The target was a DUF1697 domain-containing protein from Lactobacillaceae, possibly just one domain of it: MDYLLILRGINGGSYHPVKMATLRALLTAAGFVHVTSYANSGNLCFTSNQSQPACEQRIAAVLSNNFAFPINFGVFAKSAFLAELQQAPTWWDGQGNRQHMCLFKLQDYGEHDTWLHDHLAPIDQVAMTPHLIFWTVAATGNFQHSWYGQVWGTAFYRQTSTRSYRTTHKLWQLLQERTT

The starting design was a 76-residue minibinder: MRFLDRLIRDFLDEAERILDEARDYEEFEARLQKLYDEKMRELKRRAPDKYEEYEELFAGAYLAFTAFWEDRQDRR

Predicted structure:
């Protein structure tokens, strides 16, 4: 089975430095197959015969044993990610004077969906799937007034990892191109 | 607390300005890194007991703005 691994909070300025070559080597040594990465934000594809929860448990051990700092993450089956991205709303299209982001629900994601739905700012558009949150917001002068400004520093914020529209679609493309 | 709230708001305002002004990724990253480093030094100097707690928050904002830059690169 093919999987997507999304890390949170690495390589932010000087914060929590992680070399992608090192991480790929560690995951390969842990028995994951065809380990690839895209960008420094921690987007990896891998193949395994194990279930998603078993992959999660093994990756948690690899990260905790090899880095001096905690790294939260999410593991997504290729089929689930591909299907859920196709459910993206029509307004999440990468166009206009707007920011289009995807938040990945990480391995420790709690019960946030109802609260989030009920607390949107007028400048926000949000839609959710089991593993993804599609977020579109006006690009200029409004970042601090969006729901993102309201969730900053909360458990929800720490239990998601944000990617651009461009990166999200690149990951979809890279997973589609896997022939295993 | 008022200091920390102002520090965060100033970071976000300046990061948004950098996002709007930078001509390419190299300029964007250099200016954002400089801003981040300035805020971390100020945090360490003025609220060292809060440094670890707020460092993650500022790193998260740094990463969010790199994602925002990447998103804007798809627009012509």
């Amino acid at each position: 089975m093919d999987y997507l691994l999304i890390l949170r909070g690495i390589n932010g300025g000087s914060y929590h430095p992680v070399k992608m070559a090192t991480l790929r080597a560690l995951l390969t040594a842990a028995g994951f197959v065809h380990v690839t990465s895209y960008a420094n934000s921690g987007n990896l594809c891998f193949t395994s015969n194990q279930s998603q929860p078993a992959c999660e448990q093994r990756i948690a051990a690899v990260l905790s044993n090899n880095f001096a700092f905690p790294i939260n993450f999410g593991v997504f089956a290729k089929s689930a990610f591909l299907a859920e991205l196709q459910q993206a709303p029509t307004w999440w299209d990468g166009q206009g004077n707007r920011q289009h982001m995807c938040l990945f629900k990480l391995q420790d994601y709690g019960e946030h969906d109802t609260w989030l739905h009920d607390h949107l700012a007028p400048i926000d558009q949000v839609a959710m799937t089991p593993h993804l949150i599609f977020w579109t917001v006006a690009a200029t002068g409004n970042f601090q007034h969006s729901w993102y400004g309201q969730v900053w520093g909360t458990a929800f914020y720490r239990q998601t990892s944000t990617r651009s529209y461009r990166t999200t679609h690149k990951l979809w493309q890279l997973l589609q191109e896997r022939t295993t | 607390m008022r200091f920390l709230d102002r520090l965060i708001r100033d970071f976000l305002d300046e990061a948004e300005r950098i996002l709007d002004e930078a001509r390419d990724y190299e300029e964007f990253e250099a200016r954002l890194q400089k801003l981040y480093d300035e805020k971390m030094r100020e945090l360490k100097r003025r609220a060292p007991d809060k440094y670890e707690e707020y460092e993650e928050l500022f790193a998260g904002a740094y990463l969010a703005f790199t994602a925002f830059w990447e998103d804007r690169q798809d627009r012509r």

The site ran from the target's glycine-rich loop, flanked by Arg8 and Tyr15, across an aromatic patch of Phe143, Tyr148, Trp152 and Tyr157, to a polar edge around Gln99 and Arg166. The binder met it mainly with helix 3. All structures and binding effects here were computed, not measured, and may be mistaken. Each variant was compared with the template, the best design up to that point.

## Variant 1

With A67H and D71N applied, predicted binding was reduced. His67 gained a hydrogen bond to the backbone of target Thr162, but Asn71 gave up the aspartate's bond to the backbone of target His100 and merely rested against Gln99. The exchange apparently did not pay.

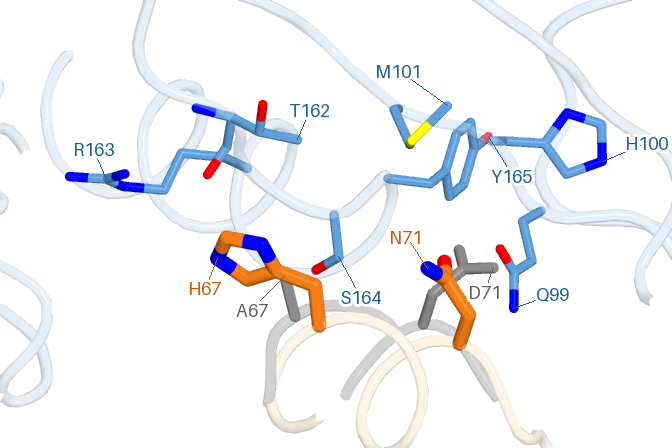
A67H and D71N near target Gln99, His100 and Thr162, with old side chains gray, new ones orange and target residues blue. The close-ups each come from a single predicted structure, whose polar contacts are dashed; a bond that most other predictions lack is treated as absent in the text.

## Variant 2

For E56Y with G60I, the binding outlook was likely negative. Tyr56 replaced a salt bridge to target Arg8 with a hydrogen bond, and Ile60 pressed against that same arginine. Packing increased, but probably did not compensate for the lost charge pairing.

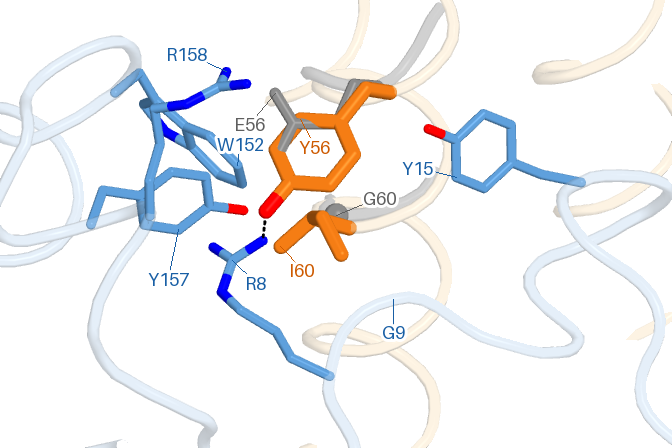
E56Y and G60I beside target Arg8, Tyr15 and Tyr157.

## Variant 3

As a result of L12D and F68Y, predicted affinity was neither gained nor lost. Asp12, in helix 1, left target Trp152 but bonded to the backbone of Phe143. Tyr68 traded target Met101 and Phe143 for Thr140 and Tyr148. Gains and losses seemingly balanced, and the template stayed.

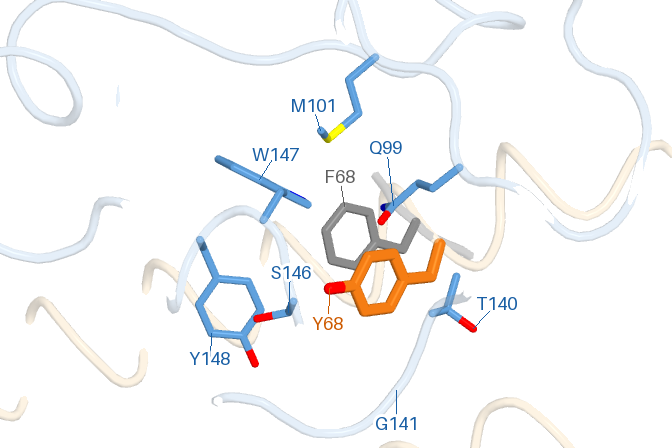
F68Y among target Gln99, Thr140 and Tyr148.

## Variant 4

After A59L and R72A, modelled binding deteriorated sharply. No reliable bound structure emerged, so the new contacts were unknown. Ala59 had sat against target Tyr15, and Arg72 had hydrogen-bonded to target Gln99 and the Ala139 backbone. Crowding or lost bonds could have been responsible.

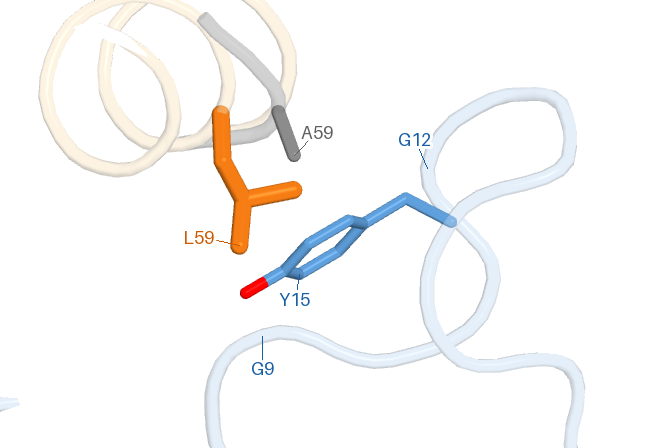
A59L near target Gly12 and Tyr15.

## Variant 5

With E16K and Y62I, binding was presumably weakened. Lys16 moved a hydrogen bond from the backbone of target Gly141 to that of Ala139. Ile62 only grazed target Gly12 and Gly13, which the tyrosine had covered. Glycines leave the backbone exposed, and a flat ring may cover it better than a branched chain.

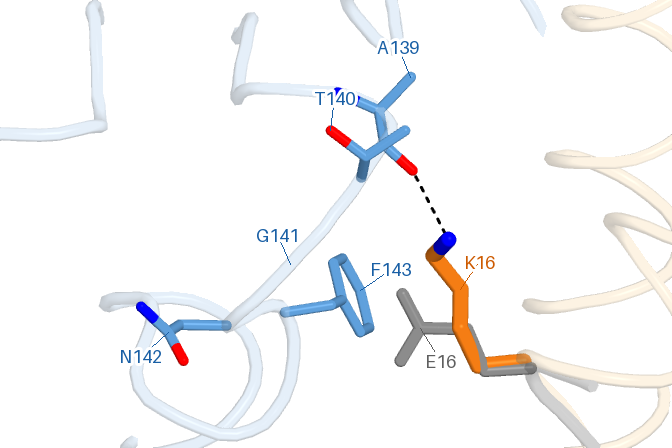
E16K beside target Ala139 and Gly141.

## Variant 6

For L12I with G60D, the outlook for binding was likely positive. Ile12 kept the leucine's contacts with target Phe143 and Trp152. Where glycine had offered almost nothing, Asp60 formed a salt bridge to target Arg8 and packed against Tyr157. That charge pair was the plausible gain, although neither mutation was tested alone. This became the template.

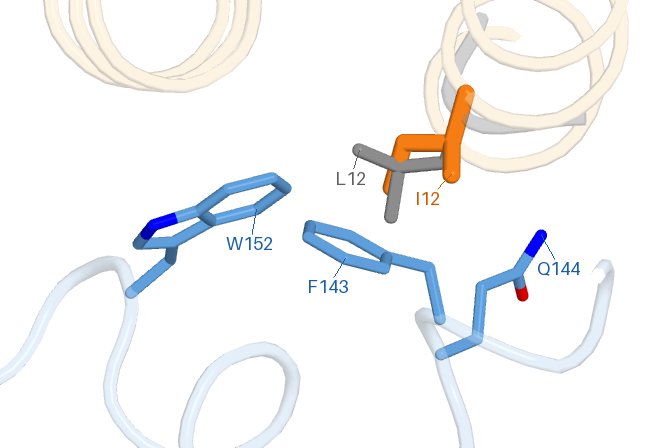
L12I against target Phe143 and Trp152.

## Variant 7

L63F and F65L brought a loss of predicted affinity. Leu65 still touched target Phe143, while Phe63 spread beyond target Gly9 and Gly12 to Ile10 and Tyr15. Meanwhile, binder Glu56 lost its hold on target Arg8 and Tyr15, suggesting that the larger ring disturbed neighbouring contacts.

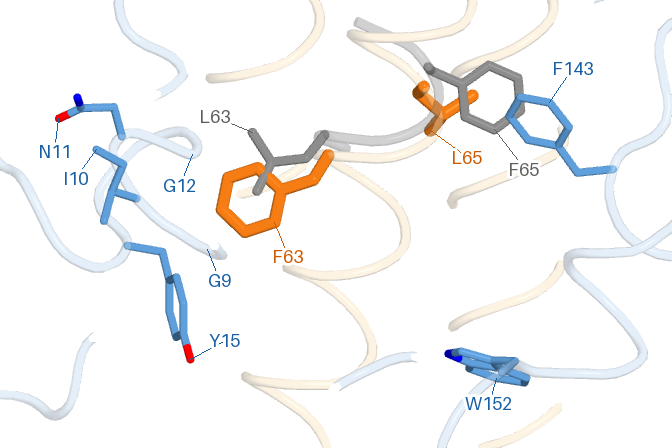
L63F and F65L with target Gly9, Gly12, Tyr15 and Phe143.

## Variant 8

Computed binding after A59L and Q73Y deteriorated greatly. Tyr73 lost the glutamine's hydrogen bond to target Arg166. Leu59 reached past target Tyr15 to Gly12 and His16, but binder Gln33 and Tyr36 came away from target Gly13. Leucine may have wedged the surfaces apart.

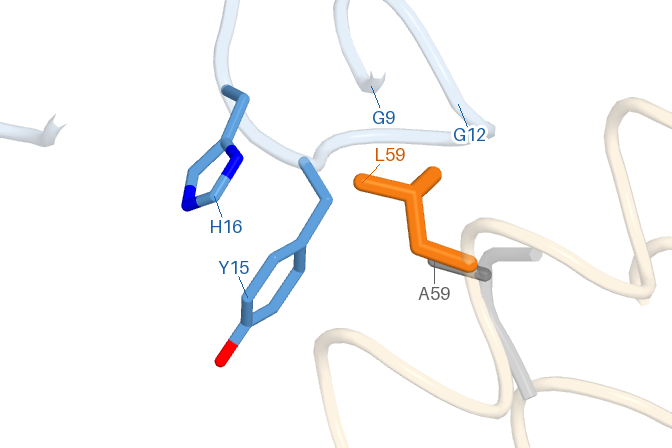
A59L against target Gly12, Tyr15 and His16.

## Variant 9

With R9K, E55K, R72K and R75E applied, binding was expected to fall. Lys9 and Lys55 changed little locally. Lys72 left target Gln99, and Glu75 lost the arginine's hydrogen bonds to the backbone of target Gly96 and Arg98. Binder Glu56 also lost its salt bridge, so several causes were possible.

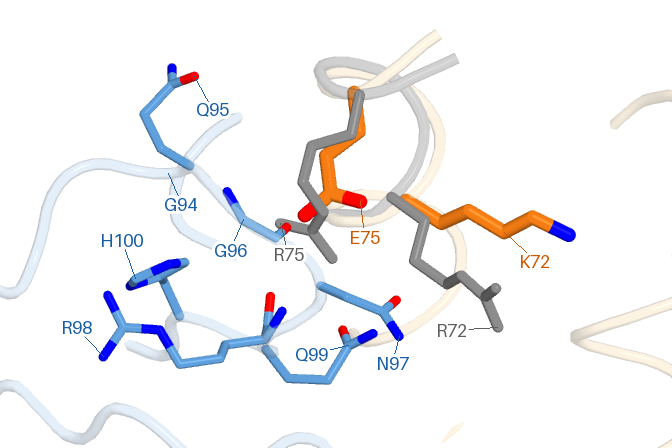
R72K and R75E near target Gly96, Arg98 and Gln99.

## Variant 10

The predicted outlook for D13N, A59I, F68L and Q73N was strongly negative. Asn13 remained peripheral. Leu68 lost the ring's contacts with target Met101 and Tyr148, and Asn73 no longer reached target Arg166. Ile59 still met target Tyr15, but binder Tyr36 and Glu56 lost their loop contacts, again hinting at crowding.

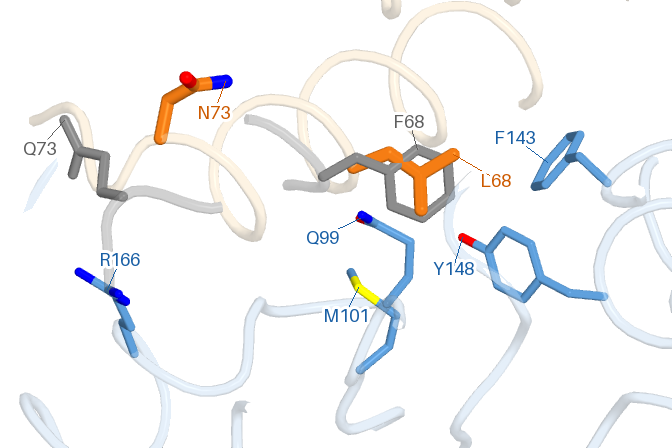
F68L and Q73N with target Met101, Tyr148 and Arg166.

## Variant 11

As a result of Q33T, Y62A, L63M and D74E, much predicted affinity was lost. Thr33 kept its contact with target Gly13, and Met63 added one with Ile10. However, Ala62 no longer covered target Gly12 and Gly13, and Glu74 lost the salt bridge to target Arg166. Either loss could have mattered.

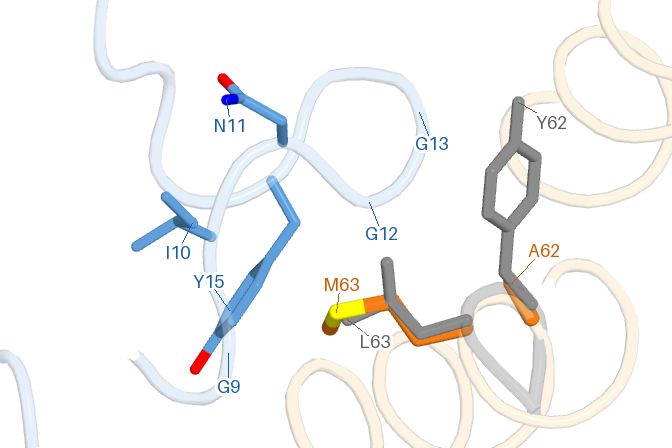
Y62A and L63M along target Ile10, Gly12 and Gly13.

## Variant 12

After Q33S and D60N, modelled binding worsened markedly. Ser33, in helix 2, fell short of target Gly13. Asn60 still packed against target Tyr157 but lost the salt bridge to Arg8. Asparagine has nearly the shape of aspartate, which pointed to charge, though Q33S may have contributed.

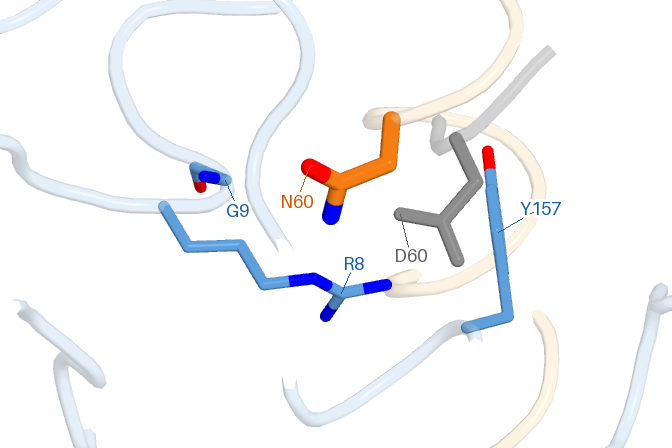
D60N beside target Arg8 and Tyr157.

## Variant 13

With E55Q and A64R, binding presumably decreased. Gln55 stayed against target Tyr15. Arg64 met target Tyr148 where alanine had touched Trp152, and binder Ile12 and Phe68 each lost an aromatic partner. A long, charged side chain probably fitted this greasy patch poorly.

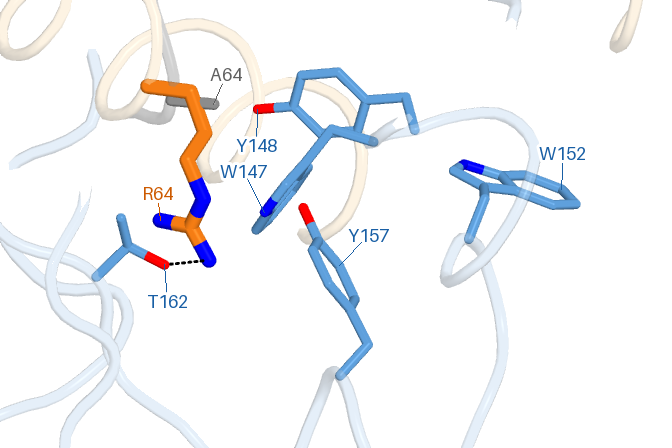
A64R among target Tyr148, Trp152 and Tyr157.

## Variant 14

For L4V, Y62F, A64M and D71N, the predicted outlook was positive. Val4 lay outside the interface, and Phe62 preserved the ring over target Gly12 and Gly13. Asn71 exchanged a hydrogen bond to target His100 for one to Gln99. Met64 reached target Phe143, Tyr148 and Thr162, suggesting that a flexible, nonpolar chain filled space alanine had left empty.

No mutation could be credited alone, and D71N had also appeared in the less favorable first variant. All four entered the template.

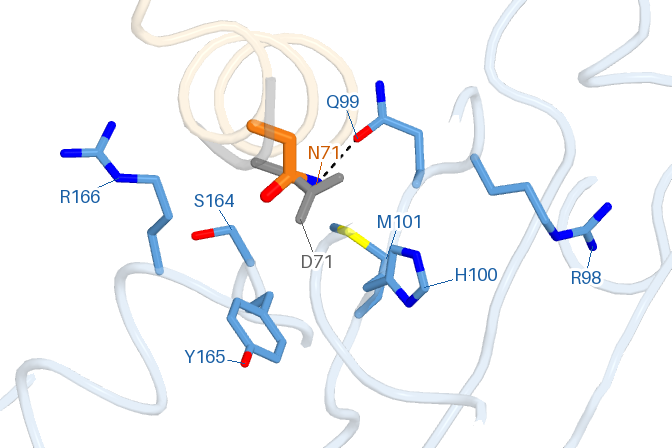
D71N near target Gln99, His100 and Met101.

## Variant 15

E16L and D24T left predicted affinity about where it was. Position 16 only brushed the target before and after, and position 24, in a binder loop, made no lasting contact. With apparently little at stake, the template was kept.

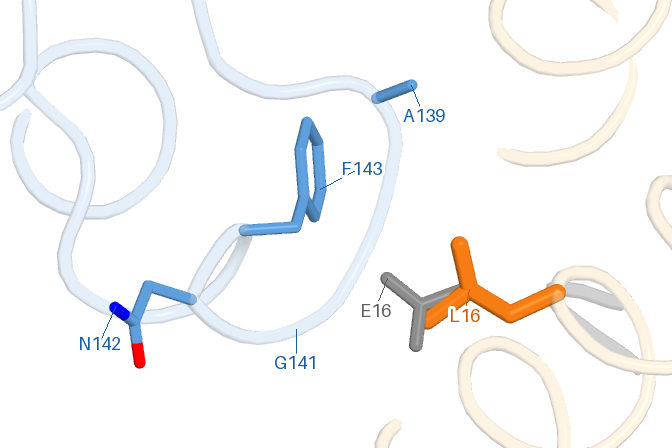
E16L near target Ala139, Gly141 and Phe143.

## Variant 16

Computed binding after L57F, L63H, F68T and E70Q fell steeply. Phe57 retained target Trp152, and His63 swapped contact with target Gly9 for a backbone bond to Ile10. Thr68 lost target Met101 and Phe143, while Gln70 lost the glutamate's hydrogen bonds to target Ser164 and Thr167. Weakening both packing and polar anchoring probably did the damage.

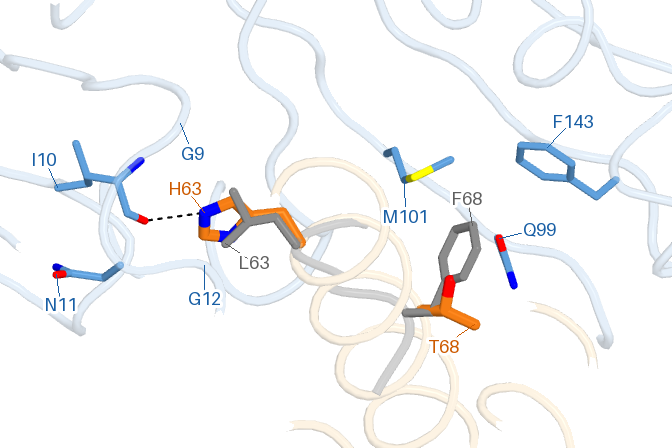
L63H and F68T with target Ile10, Gln99, Met101 and Phe143.

## Variant 17

With R9L, Y36S, E55Q and D60N applied, predicted binding was greatly reduced. Positions 9 and 55 kept similar contacts. Ser36 largely gave up the tyrosine's packing on target Gly13 and Ser14, and Asn60 again lacked the salt bridge to target Arg8, strengthening the case for an acid there.

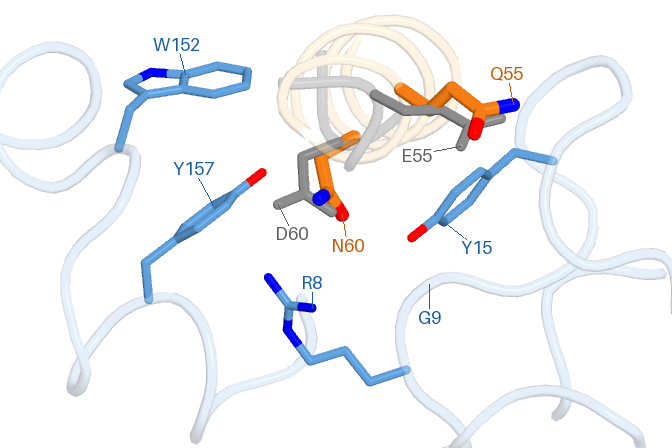
E55Q and D60N near target Arg8, Tyr15 and Tyr157.

## What the target favored

Variant 14 was the best design overall, carrying L4V, L12I, G60D, Y62F, A64M and D71N. Its interface was modelled with confidence, and it was predicted to bind far better than the start.

Its sequence was: MRFVDRLIRDFIDEAERILDEARDYEEFEARLQKLYDEKMRELKRRAPDKYEEYEELFADAFLMFTAFWENRQDRR

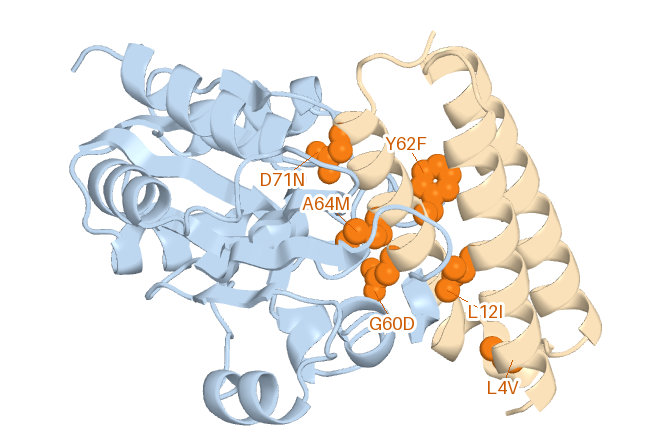
The final complex, with the target pale blue, the binder pale orange and side chains that differ from the start as orange spheres.

Because mutations always came in groups, the lessons for single positions remained inferences. The predictions favored acids at binder positions 56 and 60, both paired with target Arg8. Along the target's glycine-rich loop, they favored aromatic rings at binder positions 36 and 62, leucine at 63 and a small alanine at 59.

At the target's aromatic patch, the models favored the binder's nonpolar Ile12 and Met64, with an aromatic ring at 68, although position 12 seemed to tolerate a polar residue. At the polar edge, they favored binder Glu70 bonding to target Ser164 and Thr167, with Asn71 an acceptable partner for target Gln99.

The predictions argued against enlarging binder position 59, neutralizing 60, removing the ring at 62 or 68, or putting arginine at 64. Extra contacts were not enough when established salt bridges and loop packing were lost along the way.